# Side-chain requirements of a minibinder against a DUF1971 domain

A site made largely of loops asks a binder to satisfy exposed backbone groups while covering scattered nonpolar side chains. The DUF1971 domain-containing protein from Pseudomonadota posed this problem for a 94-residue minibinder. Nothing was measured experimentally; all structures and binding effects were computational predictions.

Target sequence: MNQKDCLALPPGAQAYKRTPVFTQDTVPAGLLRDHVTREGTWALIHVLEGVVRYRVPGLDVEQDLHPAAAPGVVLPQMPHSVQPVGAVRFFVEFYALQPQEQAGRPGLPSTGLVE

Starting binder: SLEELLREIVREIRKHMRAFAYYYRRIVEEGDESAVALLGRAIYHINQYFYSYQRLASPEATRRVRRLVKPVFKAYREVLRARGITIDDDEGDD

Initially, binder helices 2 and 3 lay against the site, and the C-terminal loop paired its backbone with target V36. Each mutant was built from and compared with the working design, the best variant up to that point. Residues belong to the binder unless marked as the target's.

## 1. I87F and D94H

Together, I87F and D94H rendered the binder neither more nor less potent in the prediction. In the terminal loop, F87 rested on target V36 as isoleucine had, while H94 gave up a marginal contact with target F94. Neither mutation was kept.

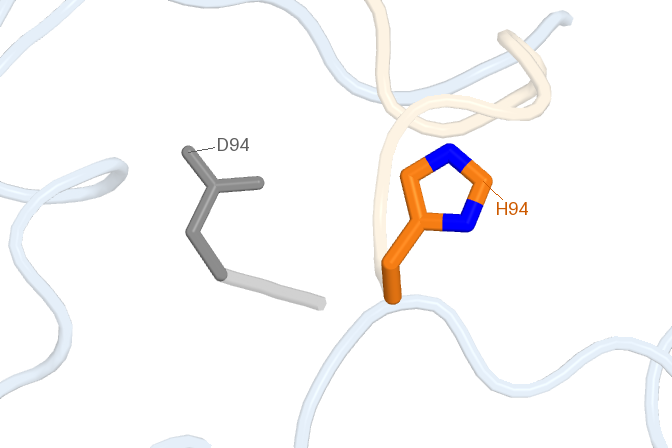
D94H, with the old binder laid onto the new pose, the old side chain gray and the new orange; target residues, otherwise blue, are too distant to appear. In every panel, a dashed line is a polar contact in that particular model; the text counts only contacts that most of the models share.

## 2. R55A

The R55A change seemed to hurt predicted binding and was discarded. R55, on helix 2, had leaned against target P11, a contact alanine was probably too short to make. The mutant could not be placed reliably enough to confirm this.

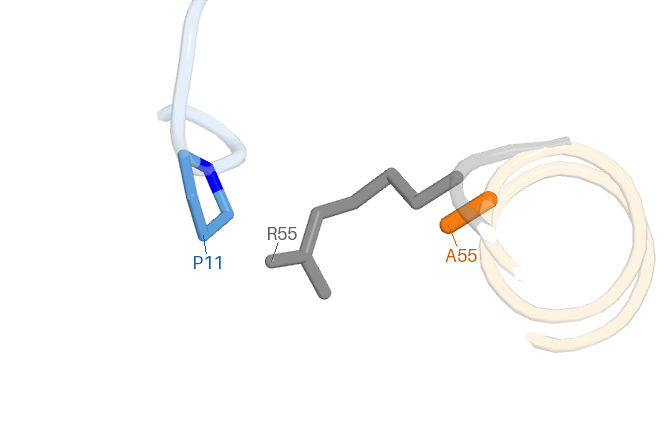
R55A beside target P11.

## 3. F73W

In this model, F73W appeared to leave the binder better at binding the target. On helix 3, tryptophan preserved phenylalanine's packing against target E39 and Q77 and added a hydrogen bond to the latter, plausibly through its indole NH. D89 also gained contact with target G107. This mutant became the working design.

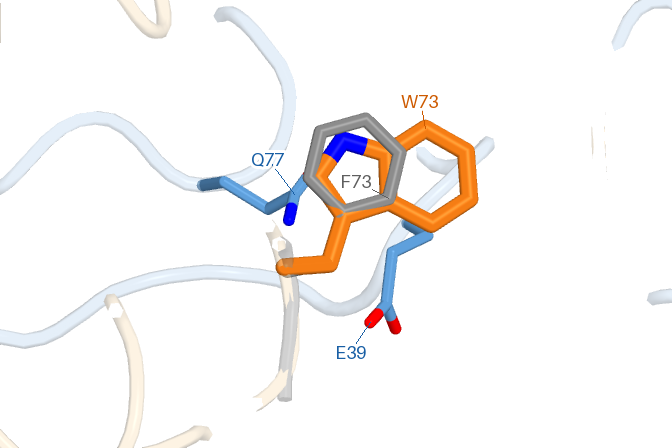
F73W with target E39 and Q77.

## 4. D93P and D94Q

Carrying D93P and D94Q, the binder formed a stronger predicted interaction than the working design did. Near the chain's end, D93 had lacked a stable partner, whereas P93 settled against target L31. Q94 exchanged a salt bridge to target R105 for glancing contacts with target K17 and T19. Nonpolar packing may have outweighed the lost charge pair, although the mutations' effects were not separated. Both were carried forward.

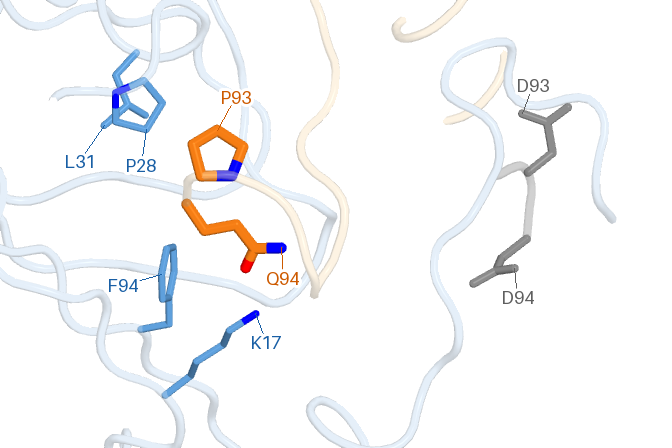
D93P and D94Q near target K17, P28, L31 and F94, with the old binder laid onto the new pose.

## 5. W73R and I87T

Per the model, W73R with I87T probably lowered affinity greatly. R73 still touched target E39 but lost both packing and hydrogen bonding to target Q77, while T87 kept target V36 and added target R38. The binder shifted, breaking the bond from N47 to the backbone of target P76. This mutant alone could not apportion the loss, and the pair was rejected.

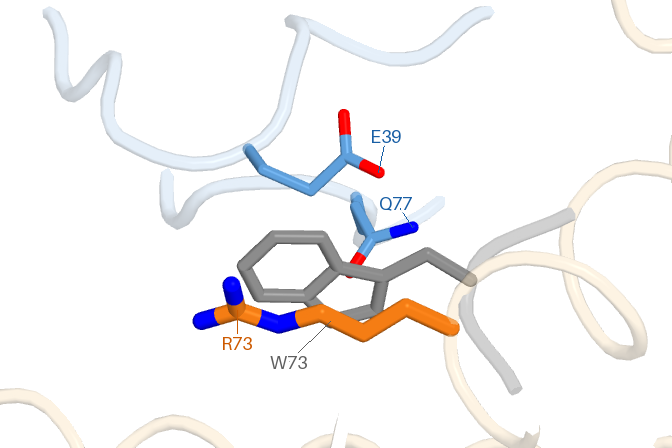
W73R with target E39 and Q77.

## 6. Y76F

In essence, Y76F moved predicted binding in neither direction. Y76, on helix 3, had grazed target Q77 and P79, and phenylalanine packed against that proline. In the shifted pose, Y51 and R66 gained polar contacts with target E39, while W73 lost its hydrogen bond and R77 its salt bridge. The hydroxyl seemed dispensable here, but tyrosine was retained.

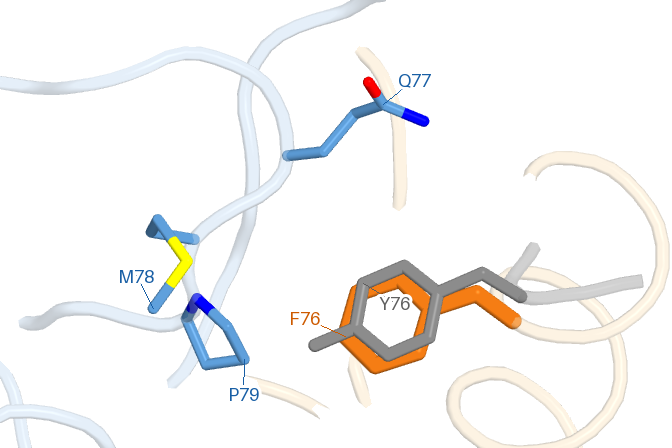
Y76F near target Q77, M78 and P79.

## 7. N47S

N47S rendered the binder far less potent in the prediction and was dropped. From helix 2, N47 had hydrogen-bonded to target Q77 and the backbone of target P76; serine merely brushed the glutamine. The binder moved, and R41, Q54 and W73 also lost contacts. The amide's reach probably helped hold the helix in register.

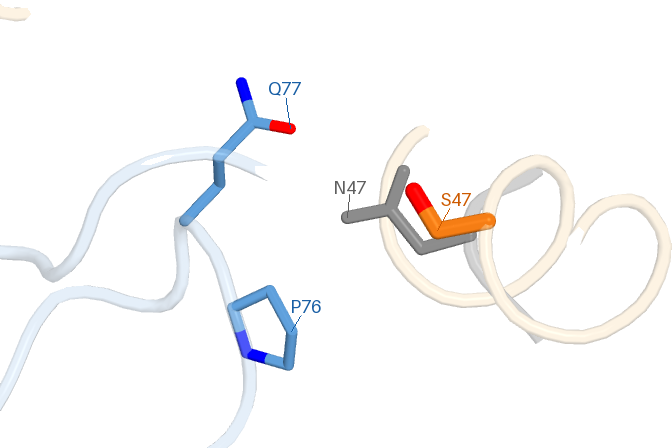
N47S with target P76 and Q77.

## 8. Q54K and D90E

The combined Q54K and D90E change seemed to hurt computed binding severely. On helix 2, Q54 had rested on target L97, whereas lysine only skimmed target Q98. In the loop, E90 lost aspartate's backbone hydrogen bond to target K17 and salt bridge to target R38, and the pose shifted. Either mutation could have been responsible, and neither was kept.

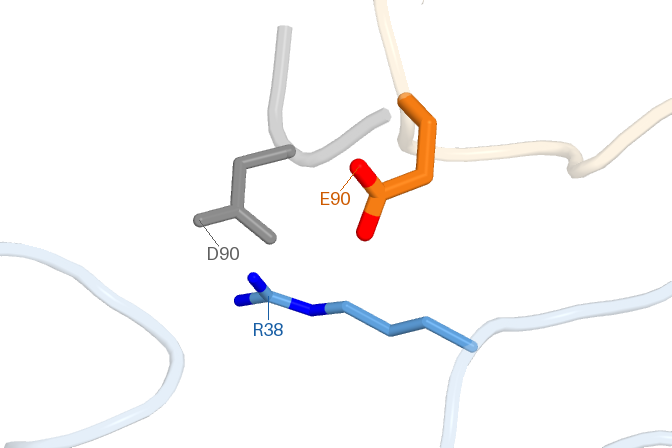
D90E near target R38, with the old binder laid onto the new pose.

## 9. I85H and Q94V

In this model, I85H with Q94V appeared to leave the binder worse at binding. Loop residue I85 had spanned target D34, H35 and P79, but histidine retained only the first. V94 packed against target F94, while the altered pose cost Q54, W73 and R77 contacts. The new contacts apparently did not compensate, and the pair was set aside.

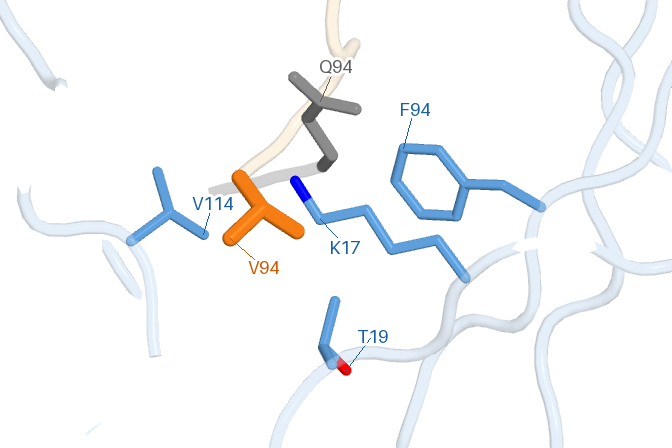
Q94V among target K17, T19, F94 and V114.

## 10. Y76G

Carrying Y76G, the binder formed a far weaker predicted interaction than the working design did. Tyrosine's light contacts with target Q77 and P79 did not explain so large a loss, and the mutant's placement was uncertain. Since phenylalanine was tolerated, glycine may have removed supporting bulk or destabilized helix 3. Y76 stayed.

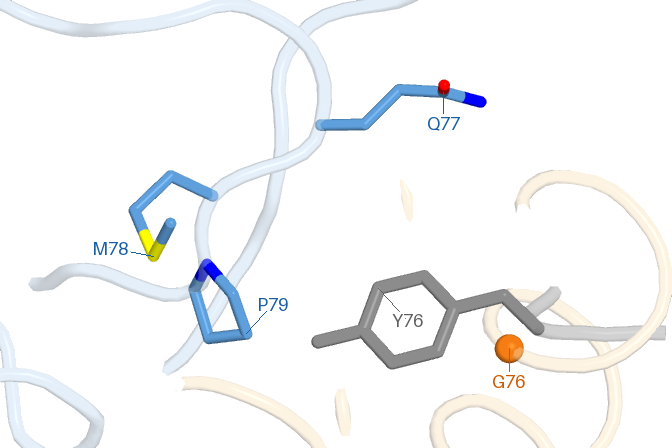
Y76G near target Q77, M78 and P79.

## 11. Y51F

Per the model, Y51F probably lowered affinity sharply. Y51, on helix 2, had hydrogen-bonded to the backbone of target G40 while nestling among target G40, W42, P76 and L97. Phenylalanine lost the bond and the last two contacts as the binder shifted. The hydroxyl therefore seemed to anchor the ring, and tyrosine was retained.

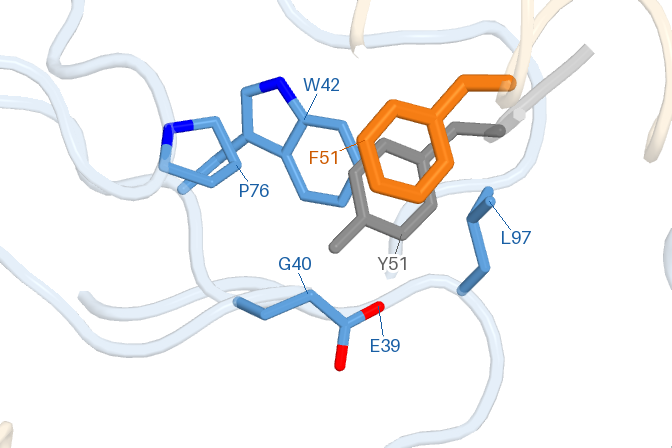
Y51F among target E39, G40, W42, P76 and L97.

## 12. K70R

K70R left predicted binding essentially where it was. On helix 3, K70 had no consistent partner, whereas arginine formed a salt bridge with target E115. Such pairs often barely repay the cost of shedding water, which may have applied here. The mutation was not adopted.

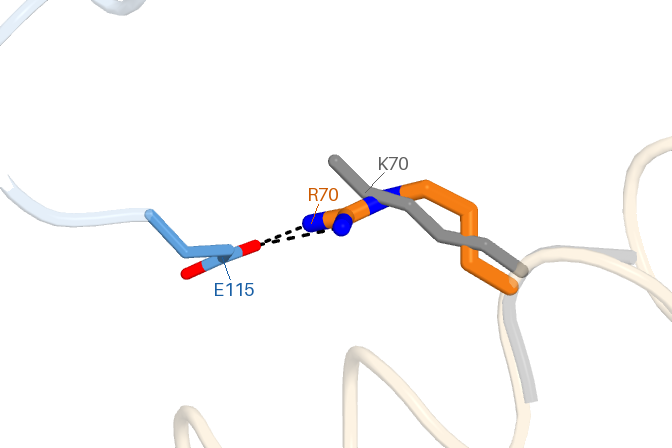
K70R beside target E115.

## 13. Q54L and I85H

Q54L and I85H rendered the binder far less potent in the prediction. Leucine maintained packing on target L97, while H85 hydrogen-bonded to target D34 but relinquished target H35 and P79. In the shifted pose, N47 lost its bond to target Q77. Both mutants containing I85H had thus fared poorly, casting suspicion on histidine without isolating it. The pair was discarded.

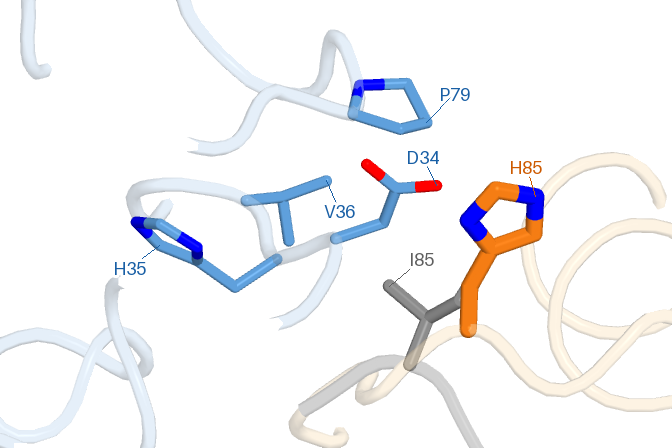
I85H with target D34, H35, V36 and P79.

## 14. W73R

On its own, W73R seemed to hurt modelled binding severely, showing that I87T was not needed for a large loss. No dependable pose emerged, but flexible arginine presumably could not replace the indole's broad contact with target E39 and Q77. Tryptophan was kept.

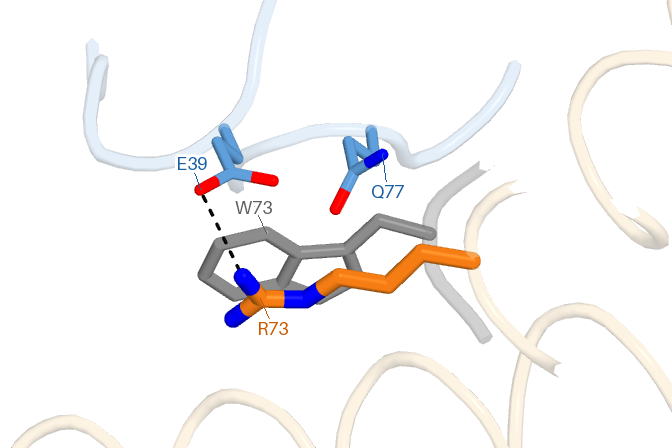
W73R beside target E39 and Q77.

## 15. W73K

In this model, W73K appeared to leave the binder worse at binding. Lysine formed a salt bridge with target E39 but abandoned target Q77. The binder repositioned, gaining some contacts while separating Y44 from target L59 and breaking the N47 bond to target P76. Complementary charge again seemed a poor substitute for an aromatic ring, and the mutant was rejected.

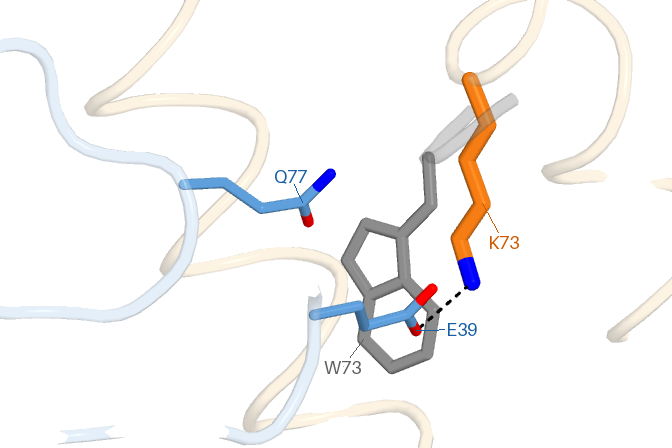
W73K with target E39 and Q77.

## 16. D90N

Carrying D90N, the binder formed a predicted interaction that roughly matched that of the working design. Despite a shift in pose, asparagine preserved the backbone hydrogen bond to target K17. The salt bridge to target R38 disappeared, suggesting that this charge was not essential. D90 remained in place.

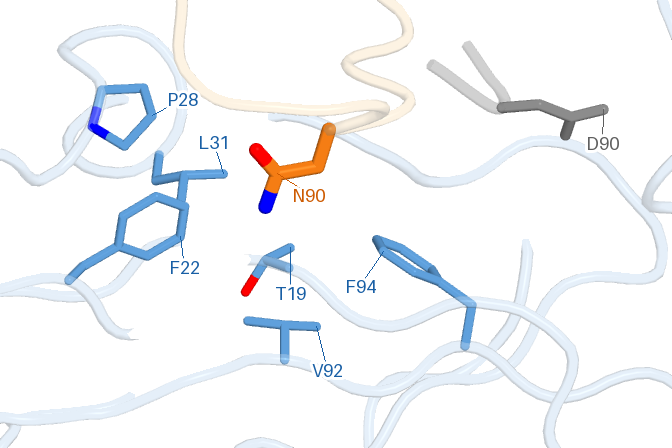
D90N near target T19, F22, P28, L31, V92 and F94, with the old binder laid onto the new pose.

## 17. G40I

Per the model, G40I probably boosted affinity greatly. Binder G40, on helix 2, had scarcely reached target M78, whereas isoleucine packed against both target M78 and P79. Y44 also engaged that methionine, and Y76 gained packing on target Q77 and a hydrogen bond to its backbone, although I85 lost target P79. Isoleucine likely filled a nonpolar gap and may have steadied the helix. This mutant became the working design.

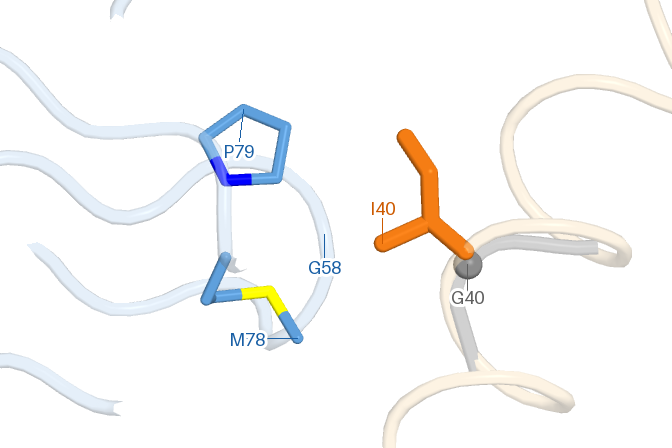
G40I with target G58, M78 and P79.

## 18. T86P

Overall, T86P pushed predicted binding neither up nor down. Proline added packing on target H35 and preserved the loop's backbone hydrogen bond with target V36, presumably through its carbonyl, since proline lacks an amide hydrogen. I43 also met target M78. The extra contacts brought no evident benefit, and threonine was kept.

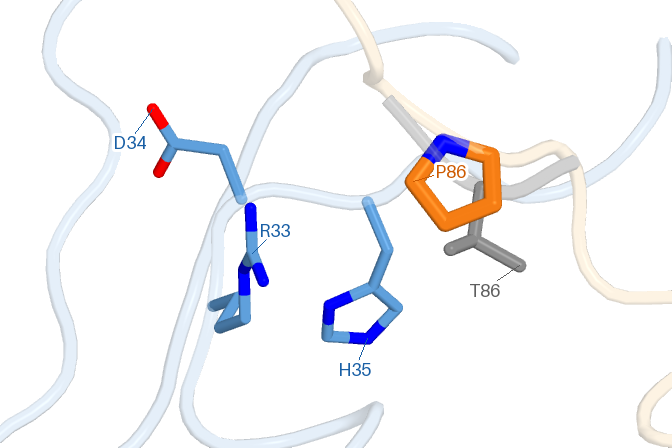
T86P near target R33, D34 and H35.

## The resulting design and the target's preferences

The best design was mutant 17, which combined G40I, F73W, D93P and D94Q. It ranked far above the start, with a confidently predicted interface.

Final binder: SLEELLREIVREIRKHMRAFAYYYRRIVEEGDESAVALLIRAIYHINQYFYSYQRLASPEATRRVRRLVKPVWKAYREVLRARGITIDDDEGPQ

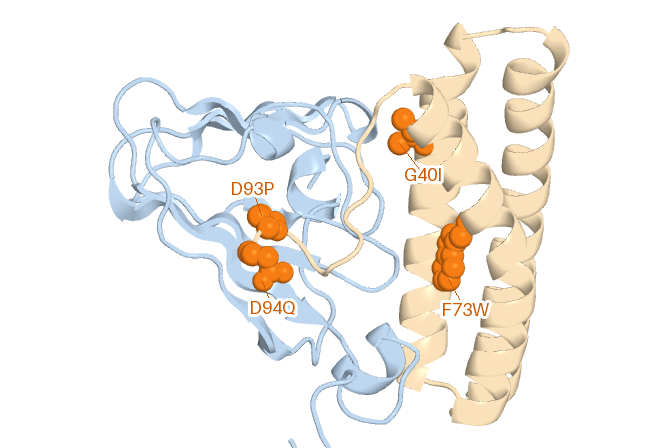
The final complex, with the target pale blue, the binder pale orange and side chains differing from the start as orange spheres.

The predictions favored nonpolar packing around precisely placed hydrogen bonds. On helix 2, this meant isoleucine at 40 against target M78 and P79, asparagine at 47 for target P76 and Q77, tyrosine at 51 for the backbone of target G40, and arginine rather than alanine at 55. On helix 3, they favored tryptophan at 73 and an aromatic ring at 76.

In the terminal loop, the favored design kept its backbone pairing with target V36 and placed P93 against target T19, F22, P28 and L31. Support for P93 and Q94, and for retaining Q54 and I85, came only from paired mutations.

The predictions disfavored shortening N47, removing the Y51 hydroxyl, and placing a cation at 73 or glycine at 76. Salt bridges at 70 and 90 mattered little to computed binding, which depended more on a close fit to the target loop from P76 to P79.